Client: A proline in a loop marks the site on my target, a DUF2218 domain-containing protein from Halopseudomonas.

The target sequence is: MPQSNATVQTLHGSAYISRLCKHWSHRFDVTLTADEGRIDFGDSKHCVLQALPDGISMEIHAPDQESLESLERVVVDHLLRMAKHDKPSDAVWTRR

My starting nanobody is: EVQLVESGGGLVQPGGSLRLSCAASGSSFSTSTLAWYRQAPGKGRELVAGILSDGRTNYADSVKGRFTISRDNAKNTLYLQMNSLRPEDTAVYYCAFIEYLGNRDDYKLYWGQGTLVTVSS

In silico complex, binder last:
């Protein structure tokens, strides 16, 4: 199954993960445990986010390359909307 | 090889204070991002506070205003001052050292053995 990983730099990772998980909990199956958030988008697509002291680690799974690339954009776009004052670094995805 | 040894945990009443220390040995303490994580019984590890090599800090919302992270590069020691402690702060506290392995998307966290903090009346 296609997988992609990225890390973005921010000092507010825990807060952004929490906001994003709350935002998506009305539409998707979301689990937030400690500073790890998991969003299950259905159709074999999911995202795992973890807080780091200086950033957010993101891991995305999708059934094919097109779905993977689409999900990468969706996750980053929504993460940036959670970043009200902060400008996280651009995500650089490594596909596996 | 990096070794991290935490100390300063113990039993304290709600509203009390503790100061945790983390002694680091081995490598580049002064140039590294350091952090405290905690793990309550039956829960995952969570980031409590971080301090970057340039001195910038961050805190979990649950501890802001109560906890202070600091570093002493001359002593290779990381500190966590915990004030106004609550029962919810009960956890094993871990010192952590981040090593990036090339790009920012590749990293490793080094952990100490942990020190137990129990907040109970």
């Amino acid at each position: 199954m296609p997988q992609s990983n990225a890390t973005v730099q921010t000092l507010h990772g825990s807060a952004y993960i929490s906001r994003l998980c709350k935002h998506w909990s009305h539409r998707f199956d979301v689990t937030l445990t400690a500073d790890e958030g998991r969003i299950d988008f259905g159709d074999s697509k999911h995202c795992v986010l973890q807080a780091l002291p200086d950033g957010i680690s993101m891991e995305i799974h999708a059934p094919d390359q097109e779905s993977l690339e689409s999900l990468e954009r969706v996750v980053v776009d929504h993460l940036l909307r959670m970043a009200k004052h902060d400008k996280p670094s651009d995500a650089v995805w490594t596909r596996r | 090889e990096v070794q991290l040894v935490e100390s300063g945990g113990g039993l304290v009443q709600p509203g009390g204070s503790l100061r945790l220390s983390c002694a680091a040995s081995g490598s580049s303490f002064s140039t590294s991002t350091l952090a405290w994580y905690r793990q309550a019984p039956g829960k995952g590890r969570e980031l409590v506070a971080g301090i970057l090599s340039d001195g910038r800090t961050n805190y979990a919302d649950s501890v802001k205003g109560r906890f202070t992270i600091s570093r002493d590069n001359a002593k290779n020691t990381l500190y966590l001052q915990m004030n106004s402690l609550r029962p919810e702060d009960t956890a094993v506290y871990y010192c952590a050292f981040i090593e990036y392995l090339g790009n920012r998307d590749d990293y490793k966290l080094y952990w100490g053995q942990g020190t137990l903090v129990t907040v109970s009346s």

How does it sit, numbering each chain sequentially?

Consultant: Every structure and binding effect here is a computer prediction, with nothing measured. Binder Thr33, Ala35, Leu47 and Ile98 gather around that proline, target Pro53, while CDR3 reaches the neighbouring strands. Each mutant is compared with its parent, the best design so far.

Client: Does the CDR3 substitution Y107D make the association less stable?

Consultant: Yes, it is predicted to be less stable. Binder Tyr107 lies against target Leu52 and Ser57, whereas the mutant has no reliable pose. A short, charged aspartate is probably a poor cover for leucine.

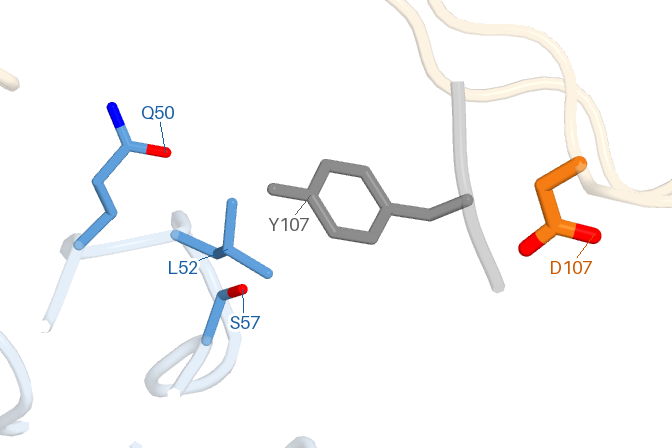
Y107D overlaid on the parent's pose near target Gln50, Leu52 and Ser57, with the old side chain gray, the new one orange and target residues blue. In every panel, a dashed line is a polar contact in that particular model; the description keeps to bonds found in a majority of the models.

Client: Does G50K, in CDR2, bind less well than the parent?

Consultant: Yes, less well in the prediction. Binder Gly50 only grazes target Pro53, and with lysine the complex cannot be placed confidently. There may be no room for a long side chain.

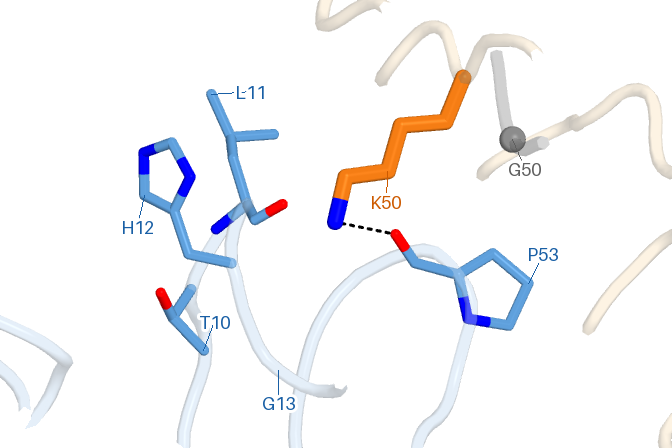
G50K with target Leu11, His12 and Pro53.

Client: Does binding get worse or better with T33V, in CDR1?

Consultant: Better, by prediction. Both residues rest on target Pro53 and Asp54. Valine swaps threonine's hydroxyl for a methyl while keeping its branched shape, which plausibly suits the nonpolar proline ring. This mutant becomes the parent.

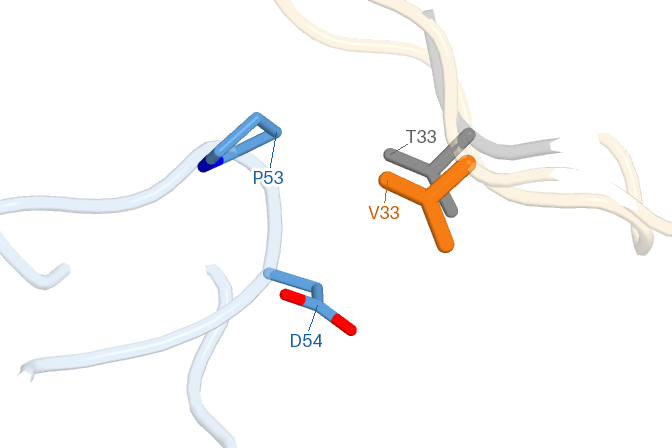
T33V with target Pro53 and Asp54.

Client: Is the association less stable with D105N, in CDR3?

Consultant: No, computed stability is about the same. Binder Asp105 hydrogen-bonds to target Thr94. Asparagine keeps that bond and adds others with target Asn5, Thr7 and Val92, but binder Tyr100 loses its packing on target Leu52 and Asp54. Extra hydrogen bonds need not pay, since they replace bonds to water. The parent stays.

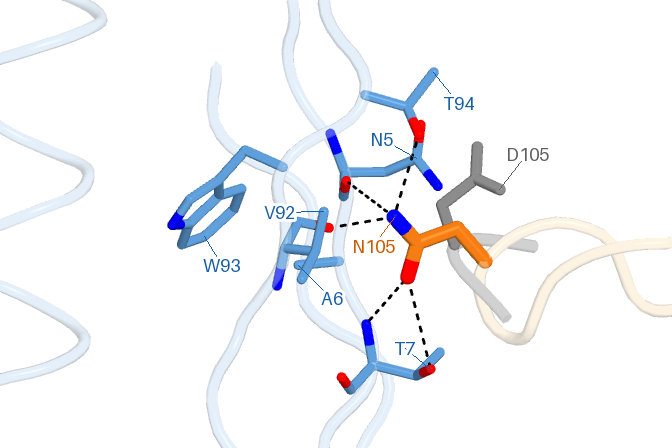
D105N with target Asn5, Thr7, Val92 and Thr94.

Client: Does D105V bind less well than the parent?

Consultant: No, it is predicted to bind better. Valine gives up the hydrogen bond to target Thr94 and settles against target Asn5 and Ala6. A compact nonpolar group may be cheaper to bury against this strand than a carboxylate. We carry it forward.

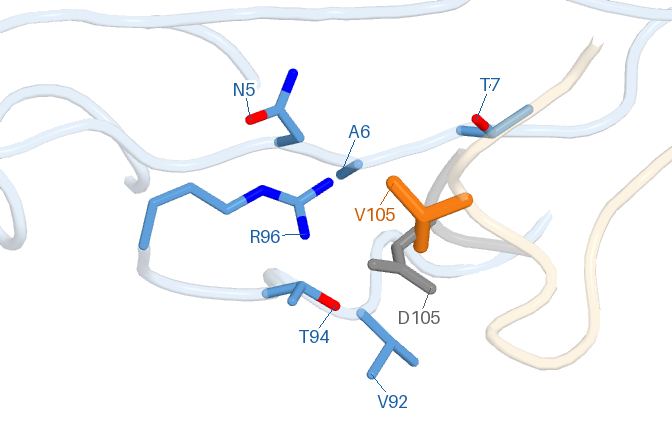
D105V with target Asn5, Ala6 and Thr94.

Client: Worse or better with D106H, next door?

Consultant: Worse, the prediction says. Binder Asp106 forms a salt bridge with target Arg96. Histidine leans on target Asn5 instead, and binder Val105 slips off target Ala6. Losing the charge pair probably contributes.

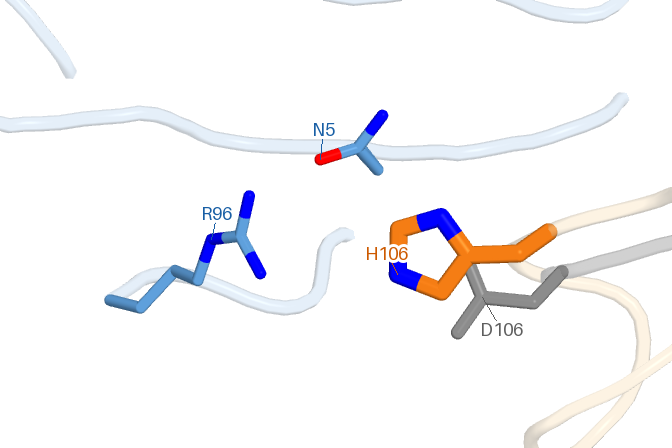
D106H with target Asn5 and Arg96.

Client: Do I98L, V105N and D106N, all in CDR3, destabilize the association?

Consultant: No, predicted stability is about level, so the parent stays. Binder Ile98 packs against target Leu52, while leucine only brushes target Pro53 and Asp54. Binder Asn106 loses the salt bridge, but Asn105 hydrogen-bonds to target Asn5, Thr7, Val92 and Thr94. Gains may offset losses, so the bridge appears dispensable in some settings.

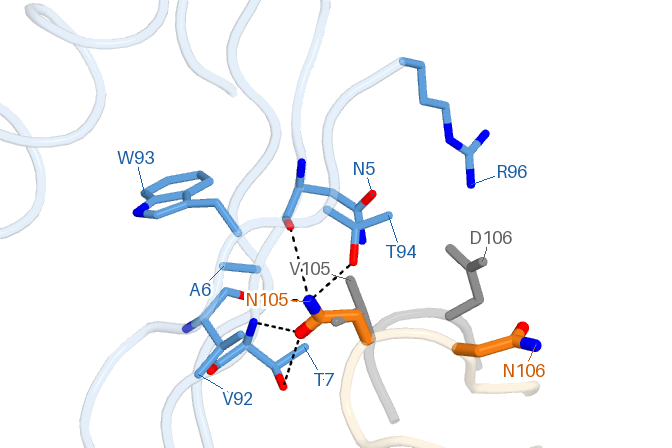
V105N and D106N with target Asn5, Thr7, Thr94 and Arg96.

Client: Does the mutant with R56V, I98L and D106T bind less well?

Consultant: Yes, it is expected to bind less well. In CDR2, valine keeps arginine's contact with target Leu11. Binder Leu98 only skims the target, and Thr106 loses the bridge to target Arg96, this time without Asn105's hydrogen bonds. No single substitution can be blamed.

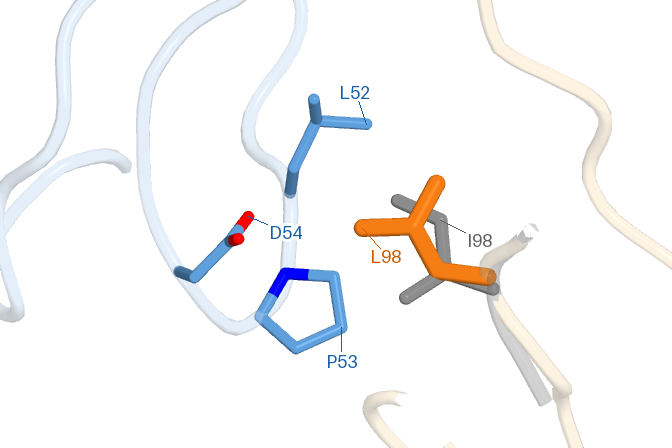
I98L with target Leu52, Pro53 and Asp54.

Client: Worse or better with N103Y, D106E and Y107H in CDR3?

Consultant: Far worse, as modelled. Binder residue 103 loses its faint contact with target Arg96, though Glu106 keeps the salt bridge. Binder His107 still meets target Leu52 and hydrogen-bonds to target Gln50 and Ser57, while Val105 shifts from target Ala6 to Thr94. These contacts do not explain so large a drop.

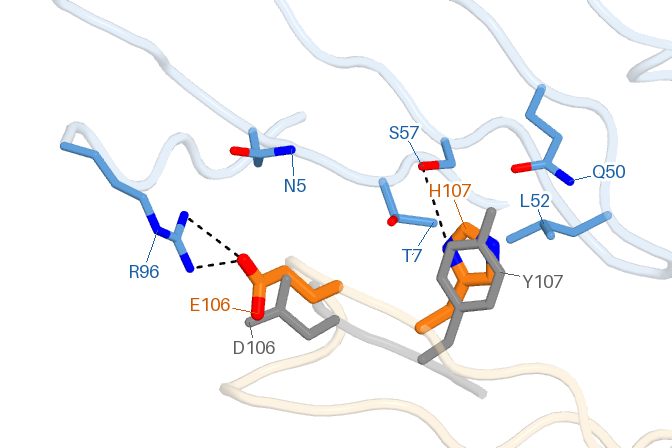
Y107H and D106E with target Gln50, Leu52, Ser57 and Arg96.

Client: Does L109Y, in CDR3, make the association less stable?

Consultant: No, it is computed to be more stable. Binder Leu109 has no lasting target contact, but tyrosine reaches target Leu52, and binder Ile98 shifts from that leucine to target Pro53. The larger ring probably extends the nonpolar cover. This is the new parent.

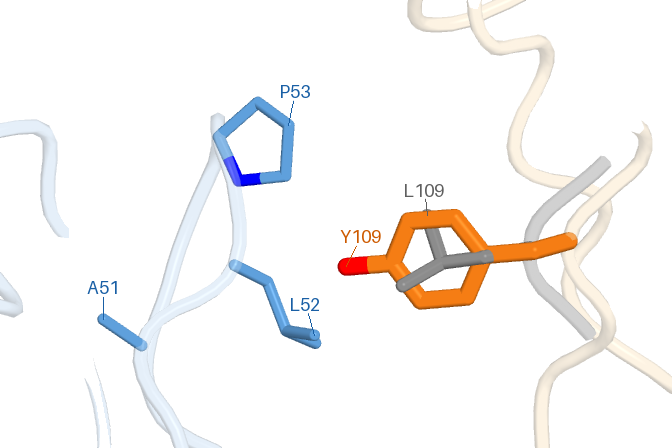
L109Y with target Ala51, Leu52 and Pro53.

Client: Does L101Y, also in CDR3, bind less well?

Consultant: No, about as well by prediction. Neither residue steadily touches the target, so the ring has nothing to cover. Binder Arg104 gains a backbone hydrogen bond to target Thr7, without evident benefit. The parent stays.

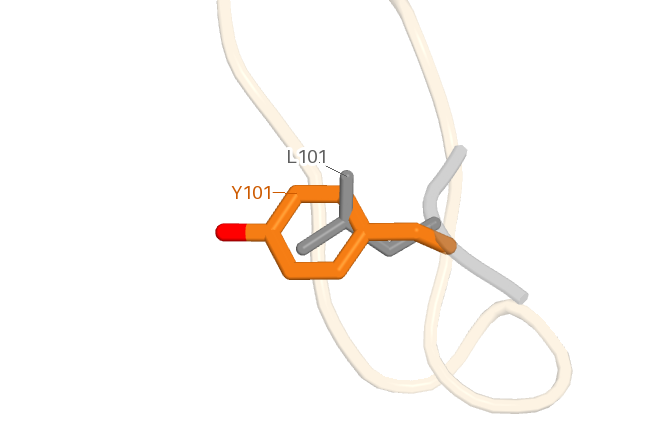
L101Y, with no target residue near enough to draw.

Client: Worse or better with K108R, in the same loop?

Consultant: Neither, in the prediction. The positive charge remains and neither side chain engages the target, so we keep lysine.

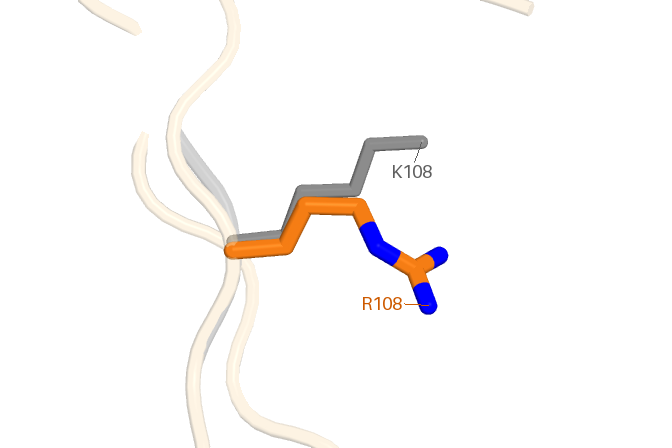
K108R, with no target residue close enough to show.

Client: Does L34M, in CDR1, destabilize the association?

Consultant: No, modelled stability is much the same. One hydrophobic residue replaces another, and neither holds a target contact. Leucine stays.

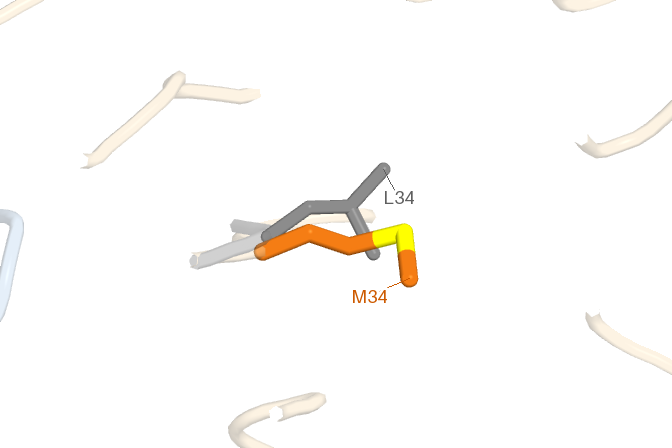
L34M, with no target residue within drawing range.

Client: On the current parent, does G50K bind less well?

Consultant: Yes, predicted binding is far worse. Glycine's light touch on target Pro53 again gives way to an uncertain pose. Crowding is the likely reason, with the cost of burying a charge.

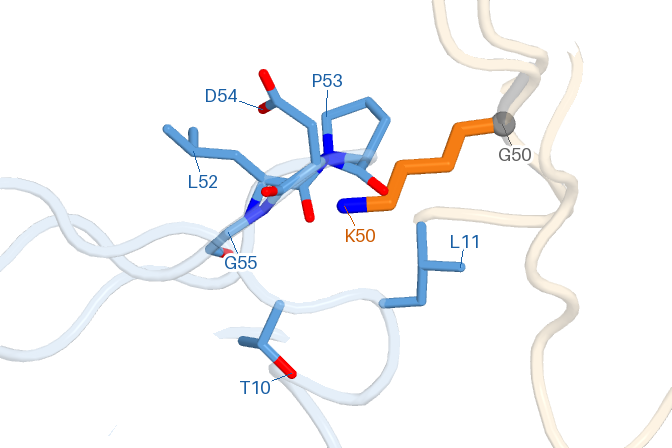
G50K overlaid on the parent's pose near target Leu11, Pro53 and Asp54.

Client: Worse or better with V33R?

Consultant: Far worse, as computed. Binder Val33 fits against target Pro53 and Asp54, while arginine yields no dependable pose. Although it could in principle pair with that aspartate, it is probably too bulky for a spot that takes threonine or valine.

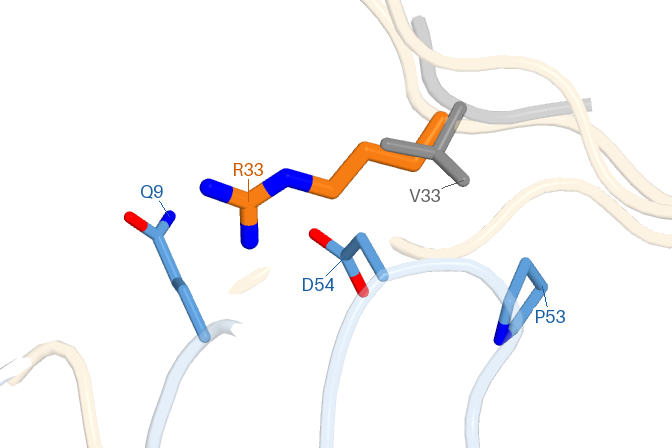
V33R with target Gln9, Pro53 and Asp54.

Client: Do S28T in CDR1, with L52V and S53P in CDR2, make the association less stable?

Consultant: No, predicted stability rises, and all three are kept. Binder Val52 retains leucine's contact with target Asp54 but loses that with target Leu11. Binder positions 28 and 53 have no steady target contact before or after. Proline might stiffen CDR2, but the contacts do not explain the gain, and no substitution can be credited alone.

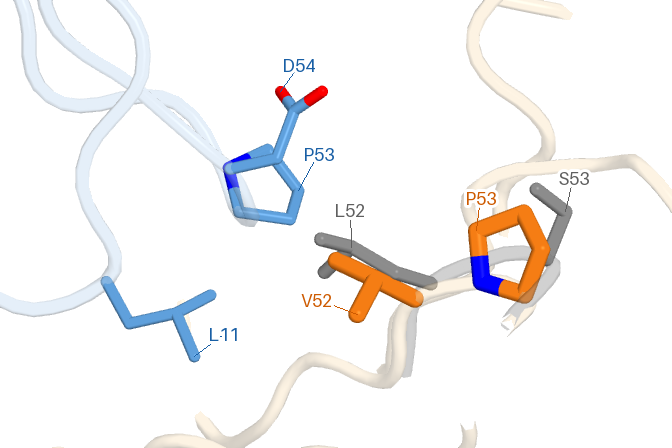
Binder L52V and S53P with target Leu11, Pro53 and Asp54.

Client: Which design is best overall?

Consultant: That last mutant, carrying S28T, T33V, L52V, S53P, D105V and L109Y. It is predicted to bind far better than the start, with a confidently modelled interface.

Its sequence is: EVQLVESGGGLVQPGGSLRLSCAASGSTFSTSVLAWYRQAPGKGRELVAGIVPDGRTNYADSVKGRFTISRDNAKNTLYLQMNSLRPEDTAVYYCAFIEYLGNRVDYKYYWGQGTLVTVSS

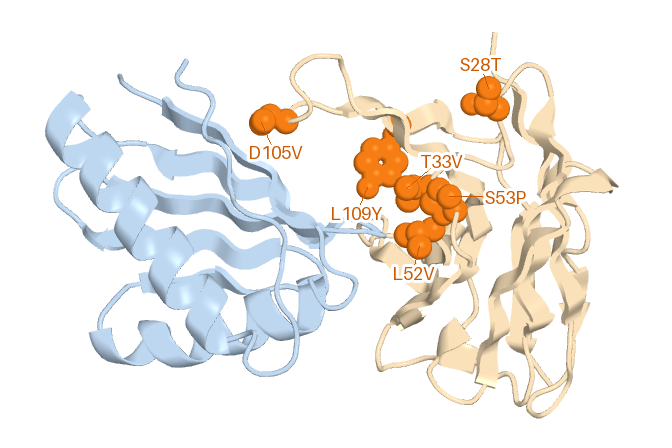
The final complex, with the target pale blue, the binder pale orange and side chains that differ from the start as orange spheres.

Client: So what does this target want from a binder?

Consultant: The predictions favor close nonpolar packing around target Pro53, from binder Val33, Ala35, Leu47 and Ile98, with glycine left at binder position 50. They favor aromatic cover for target Leu52, from binder Tyr100, Tyr107 and Tyr109. On the target's Asn5 and Ala6, valine at binder position 105 does better than aspartate.

Polar contacts support this packing. Binder Asp106 pairs with target Arg96, and binder Tyr100 hydrogen-bonds to target Asp54. Binder Asn58 bonds to the backbone of target Pro53 and joins binder Arg56 against target Leu11.

The predictions disfavor long, charged side chains at binder positions 33 and 50, aspartate at 107 and histidine at 106. They show little reward for extra hydrogen bonds alone, or for the substitutions tried at binder positions 34, 101 and 108, which lack steady target contact.